The target is a GyrI-like domain-containing protein.

Target sequence: MSPLVPEPEGDPVVVRVAPVPIAVVREQVALEALPDFFDRTYGVVAHALEGQEIGRVGPAVAVYRGEAGATVDVAVGYPVQRPVAPTHGVVAEQLPGGLVARTIHVGPYDRLAQTYHELQSWIAAQGLVAADVMWESYLTEPTPEADPARMLTEVTWLLMD

Starting binder sequence: MAASWGSRGSRRRRIISPLIGILMMLSRRLYKKEEEDDGDDEEVERLLSLIDELINIIAELAR

Structure prediction before any mutation:
């Protein structure tokens, strides 16, 4: 067993991570506009990356900054080989480096709320404090053909250090 | 890349997962406020209203 390989399902971990370049659209989005924002935006980013011949290096991400309220500061896109040149609202950002709490949710999205609740409780039980940045990485493609029991969603929460 | 015929079902799932994340961020704010002294009922009511709004959005998408 290697300590460098995270378990796909199991206890959350605390790890120090490096920053990761991402290509995203970031907006301050009202709650009622979020479904349309998520529906459109991954495609906008993918198209920009194809046009600039930039490879993706990981799965789609949704990144949240600050506290959620009537609007949410949300970025949607992909980790990339090199920074995108700004185009059509797509910008270069980084997933933050530093100390994070991380877990992998196995199964359908309708059980994801339990995973979030357990992660939040676990962070507090460790005596740690979550910062105001967290992101989801969608490790499996959520297609109609996909087995819901095998879907993997990685949840990462930046910690106050 | 154009969306495939299968993307209708996967699109709902791609939208709902991030909304659940946001719902949990709002819930965290609510729990944090309720641990503080009870001086700010106005903010608690606002958070509950936002949570209700988001739950309704998720419920409509999940039908």
């Amino acid at each position: 067993m290697s300590p460098l390989v995270p378990e796909p399902e199991g206890d959350p971990v605390v790890v120090r991570v490096a920053p990761v370049p991402i290509a995203v659209v970031r907006e301050q989005v009202a709650l009622e506009a979020l479904p349309d924002f998520f529906d459109r935006t991954y495609g906008v980013v993918a198209h920009a990356l194809e046009g600039q011949e930039i490879g993706r290096v990981g799965p789609a991400v949704a990144v949240y900054r600050g506290e959620a309220g009537a609007t949410v500061d949300v970025a949607v896109g992909y980790p990339v080989q090199r920074p995108v040149a700004p185009t059509h609202g797509v910008v270069a950002e980084q997933l933050p480096g530093g100390l994070v709490a991380r877990t992998i949710h196995v199964g359908p999205y309708d059980r994801l709320a339990q995973t979030y609740h357990e992660l939040q409780s676990w962070i507090a039980a460790q005596g740690l404090v979550a910062a105001d940045v967290m992101w989801e990485s969608y490790l499996t493609e959520p297609t109609p053909e996909a087995d819901p029991a095998r879907m993997l969603t990685e949840v990462t929460w930046l910690l106050m250090d | 890349m154009a969306a495939s015929w299968g993307s209708r079902g996967s699109r709902r799932r791609r939208i709902i997962s991030p909304l659940i994340g946001i719902l949990m961020m709002l819930s965290r704010r609510l729990y944090k406020k309720e641990e503080e002294d009870d001086g700010d009922d106005e903010e608690v009511e606002r958070l509950l209203s936002l949570i209700d709004e988001l739950i309704n959005i998720i419920a409509e998408l999940a039908r």

All structures and binding effects described here are predicted by computation, not measured.

How does I20M/R29S/R46W compare with the starting binder, the initial reference? Binder I20 rests against target Y109, L112 and A113, binder R29 pairs with target E67 and hydrogen-bonds to the A68 backbone, and binder R46 has no consistent target partner.

The candidate is predicted to be severely damaging. It cannot be placed reliably, so contacts do not reveal the responsible edit.

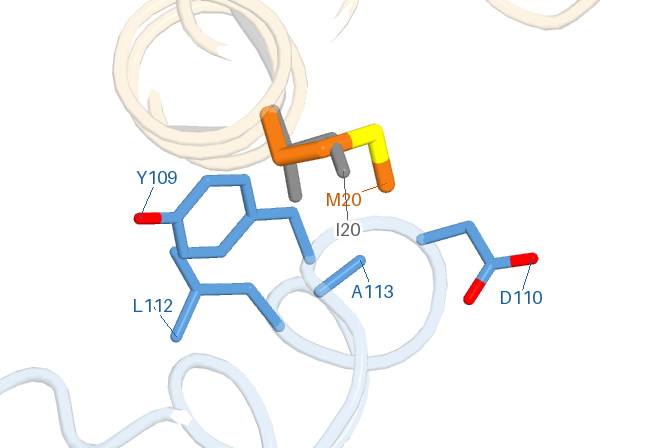
I20M is shown near target Y109, L112 and A113, with the old side chain gray, the new one orange and target residues blue. Only one of the repeated predictions is pictured each time, with dashes for its possible hydrogen bonds; the discussion ignores those that don't recur across predictions.

What follows from M24L/R29V, where binder M24 touches target A113, Y116 and H117, and binder R29 reaches target E67 and A68?

Predicted binding is sharply reduced, with no dependable binding mode. Valine cannot form a salt bridge, but the reshaped side chain at binder position 24 could equally be responsible.

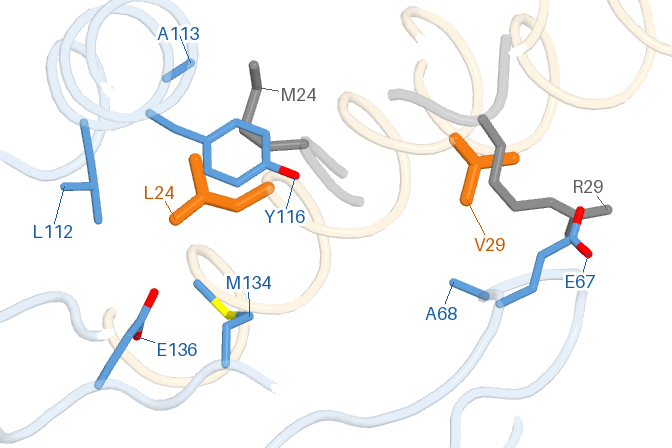
M24L/R29V appears with target E67, A68, A113 and Y116.

What does P18N/M24F/L50N do? Besides M24, it replaces first-helix P18, which contacts target F38, Y64 and Y138, and second-helix L50, which contacts target L31, G69 and A70.

This candidate is predicted to be beneficial and becomes the reference. Binder N18 hydrogen-bonds to target Y64, E136 and Y138, plausibly satisfying polar groups in an aromatic patch. Binder F24 reaches target Q120 and W157, while N50 loses target A70. No edit can take the credit from this comparison alone.

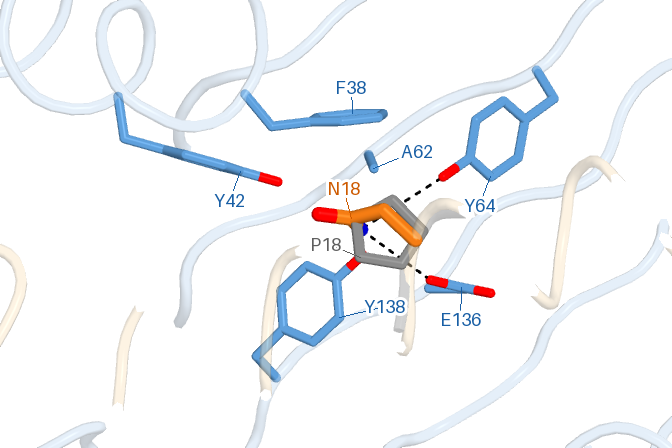
P18N sits among target F38, Y64, E136 and Y138.

Does the reversal F24M matter, given that the ring touches target Y116, H117, Q120 and W157?

It is expected to hurt. Methionine touches only target A113 and Y116, suggesting that the broad ring covers this partly aromatic surface better. F24 stays.

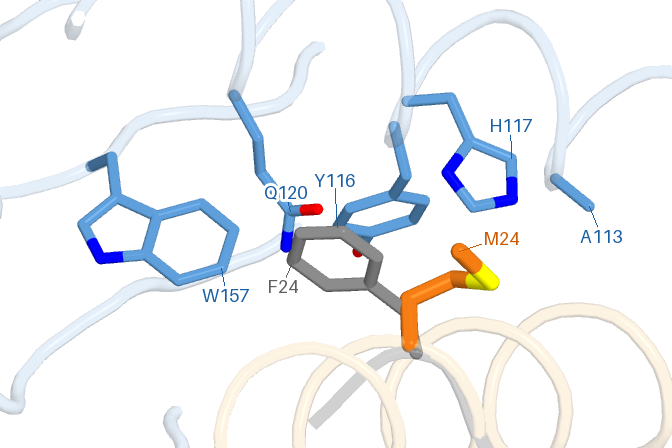
F24M is drawn beside target Y116, H117, Q120 and W157.

How does I22V/A62F fare? First-helix I22 nestles among target L34, F38, Y64 and V72, while second-helix A62 grazes target Y109.

The candidate is predicted to bind more weakly. Binder F62 leans on target Y109, but V22 loses target F38 and binder N18 loses a hydrogen bond to target Y64. Valine may underfill the hydrophobic site, although neither edit is isolated.

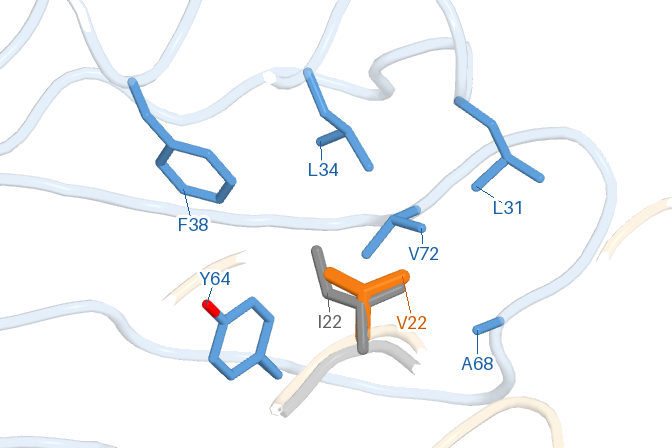
I22V is surrounded by target L34, F38, Y64 and V72.

What about N18D/L47H/A62I? Binder N18 hydrogen-bonds to target Y64, E136 and Y138, whereas second-helix L47 and A62 merely brush target A68 and Y109, respectively.

The combination is predicted to be strongly deleterious, and no convincing complex emerges. Aspartate would put a negative charge near target E136 and remove a hydrogen-bond donor, a plausible cause, though the other edits may contribute.

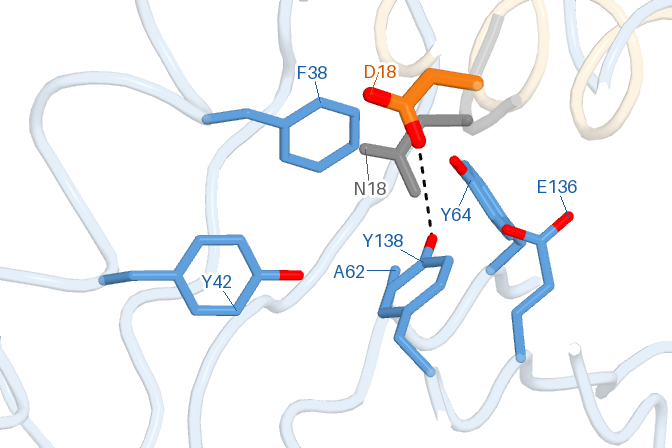
N18D faces target Y64, E136 and Y138.

What is the effect of I16F/E53L, with binder I16 against target Y109 and binder E53 near the similarly charged target E32?

Predicted binding is reduced. Binder F16 keeps target Y109, and L53 settles against target L31 and E32. Removing a repulsion looks favorable, so these contacts do not explain the result.

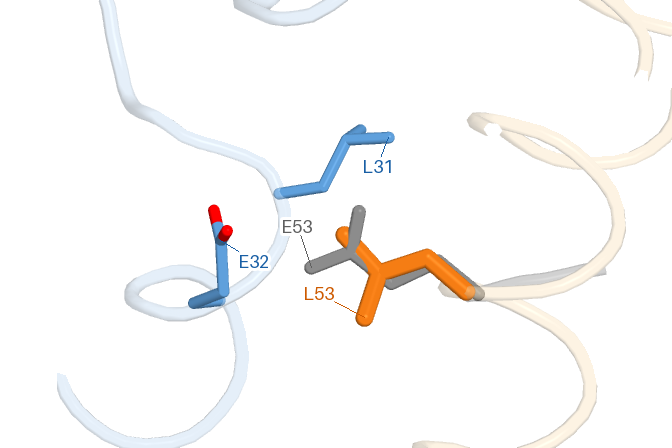
E53L lies next to target L31 and E32.

Does S7T, at a binder loop residue touching target P144, make a difference?

It is predicted to be neutral and is not kept. Threonine touches the same proline, and its extra methyl apparently adds little.

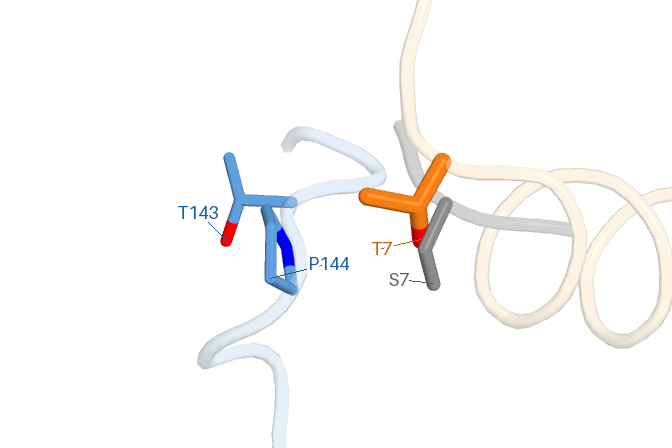
S7T appears beside target T143 and P144.

What happens with A3D, at a binder loop position lacking any lasting target contact?

Predicted binding is essentially unchanged, and the reference stands. Aspartate finds no stable partner either, probably leaving its charge in solvent.

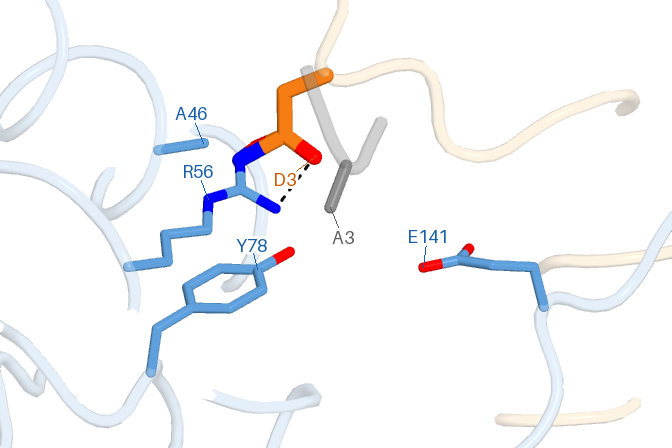
A3D is displayed with target A46, R56, Y78 and E141.

How does M25L perform, where the first-helix methionine touches target Y64, A68 and M134?

It is predicted to be advantageous and joins the reference. Leucine retains target Y64 and M134 while giving up A68. With no new contact to explain the gain, one possibility is that the less flexible side chain pays less to be held in place.

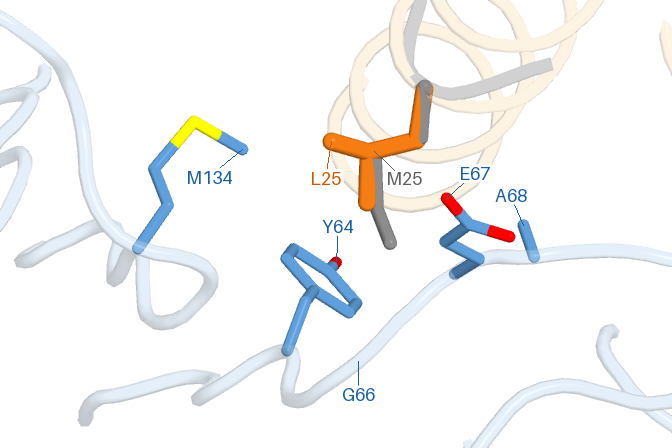
M25L is shown near target Y64, A68 and M134.

What comes of S17H/L26Y? In the binder's first helix, S17 skims target Y109, L112, E136, Y138 and T153, and L26 lies against target A68 and G69.

The pair is expected to hurt greatly. Yet H17 meets target Y109 and L112, while Y26 adds target L31, V72 and a hydrogen bond to the G69 backbone. The contacts leave the loss unexplained, though burying a polar histidine or crowding the target loop could be costly.

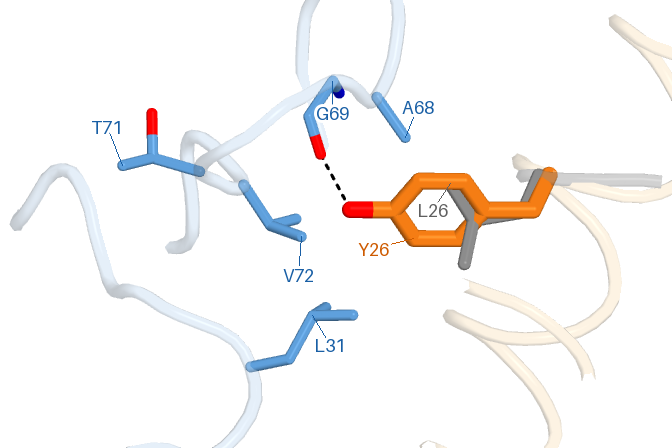
L26Y is drawn with target L31, A68, G69 and V72.

And S17F/G21A? It replaces the same lightly engaged serine, along with the glycine one turn away that scarcely reaches target Y116, M134 and E136.

This candidate is predicted to bind more tightly and becomes the reference. Binder F17 fits against target H105, P108, Y109, L112 and T153, and A21 meets target Y64 and Y116. Both probably fill spare room with nonpolar surface, and alanine also favors a helix, but their shares are unresolved.

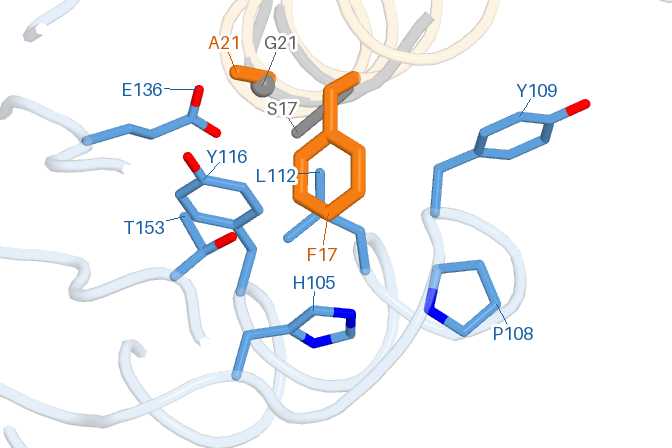
S17F/G21A appears among target H105, P108, Y109, L112, Y116 and T153.

How does the binder respond to S4G/L54Q, when its loop residue S4 grazes target P144 and its second-helix L54 grazes target L34?

Predicted binding is greatly reduced. No trustworthy arrangement results, and such faint original contacts cannot by themselves account for the loss.

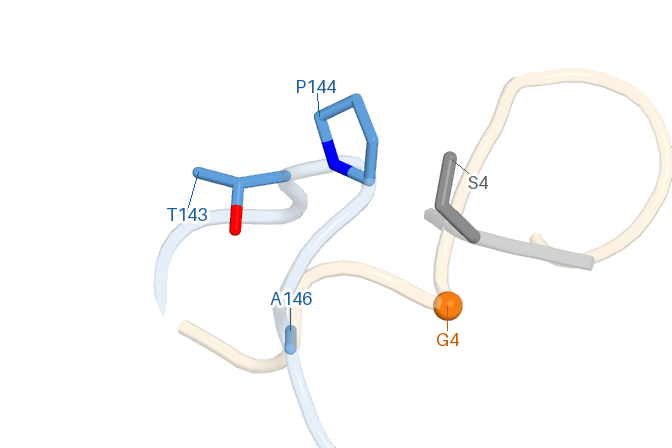
S4G is overlaid on the reference pose near target T143, P144 and A146.

What does W5N/R14F/N50W bring? Binder W5 brushes target P142, binder R14 touches target Y42, and binder N50 touches target L31.

The set is predicted to be neutral and is not adopted. Binder N5 skims target P144, F14 adds target Y138 and P142, and W50 adds target G69 and A70. Meanwhile, binder F17 loses target H105 and T153, perhaps offsetting those gains.

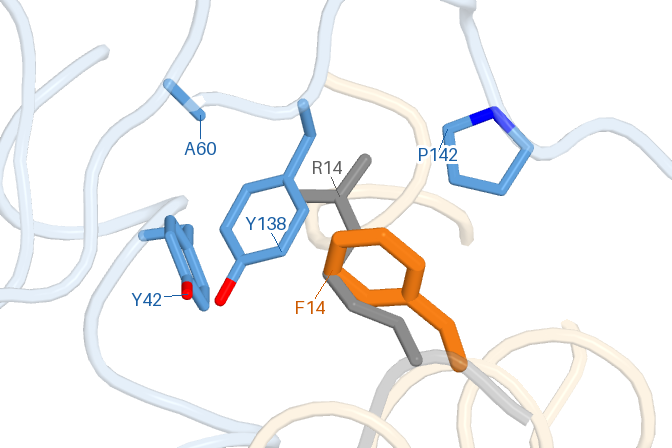
R14F sits beside target Y42, Y138 and P142.

What does L54Q do alone, given the leucine's marginal contact with target L34?

It is predicted to be highly damaging, again leaving no reliable placement, so this edit suffices to explain the result of S4G/L54Q. The leucine may support packing between the binder's helices, a role for which polar glutamine is poorly suited.

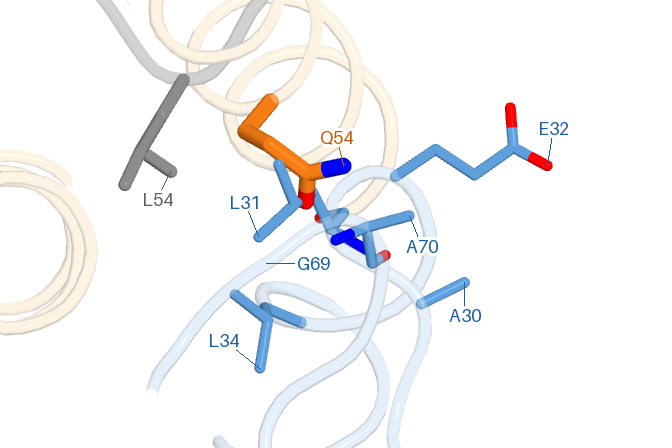
L54Q is overlaid on the reference pose near target L31, E32 and L34.

Where does M1H/R13F/R29N lead? Binder M1 has no regular target partner, R13 grazes target Y109, and R29 engages target E67 and the A68 backbone.

The edits are predicted to be tolerated without clear gain, so the reference remains. Binder H1 stays free, F13 rests on target Y109, and N29 keeps both partners but loses the salt bridge. The retained backbone hydrogen bond may compensate, as may new salt bridges from binder K32 and R28 to target E67 and D132, respectively.

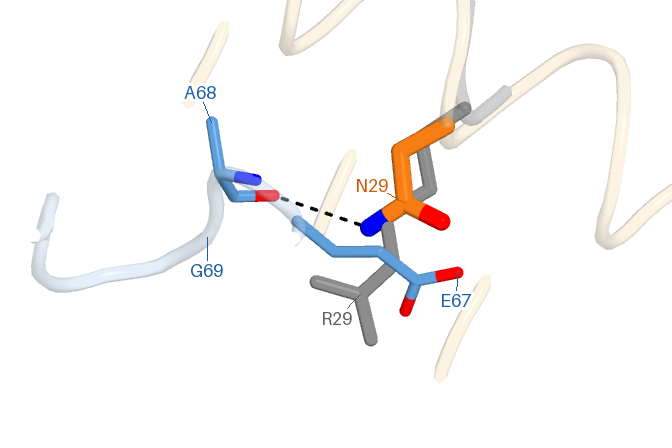
R29N is shown with target E67, A68 and G69.

The best design overall carries S17F/P18N/G21A/M24F/M25L/L50N and is predicted to bind far more tightly than the start.

Final binder sequence: MAASWGSRGSRRRRIIFNLIAILFLLSRRLYKKEEEDDGDDEEVERLLSNIDELINIIAELAR

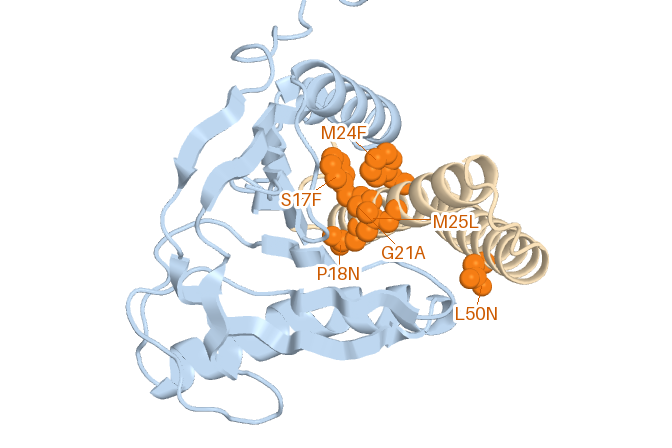
The final complex shows the target in pale blue and the binder in pale orange, with side chains that differ from the start as orange spheres.

For this target, the predictions favor a largely hydrophobic face on the binder's first helix. Single edits support an aromatic ring at 24, against target Y116 and W157, and leucine at 25, against target Y64 and M134. Combined edits support phenylalanine at 17, alanine at 21 and a neutral hydrogen-bonding asparagine at 18. Binder I15, L19, I20 and I22 extend the nonpolar face, with binder R11 and R29 pairing with target acids at either end.

The predictions argue against making binder L54 polar and, less certainly, against an acid at 18, a smaller residue at 22, or histidine at 17 together with tyrosine at 26. They offer no gain for the edits tried in the binder's N-terminal loop, and favor a close fit along the first helix over simply adding contacts.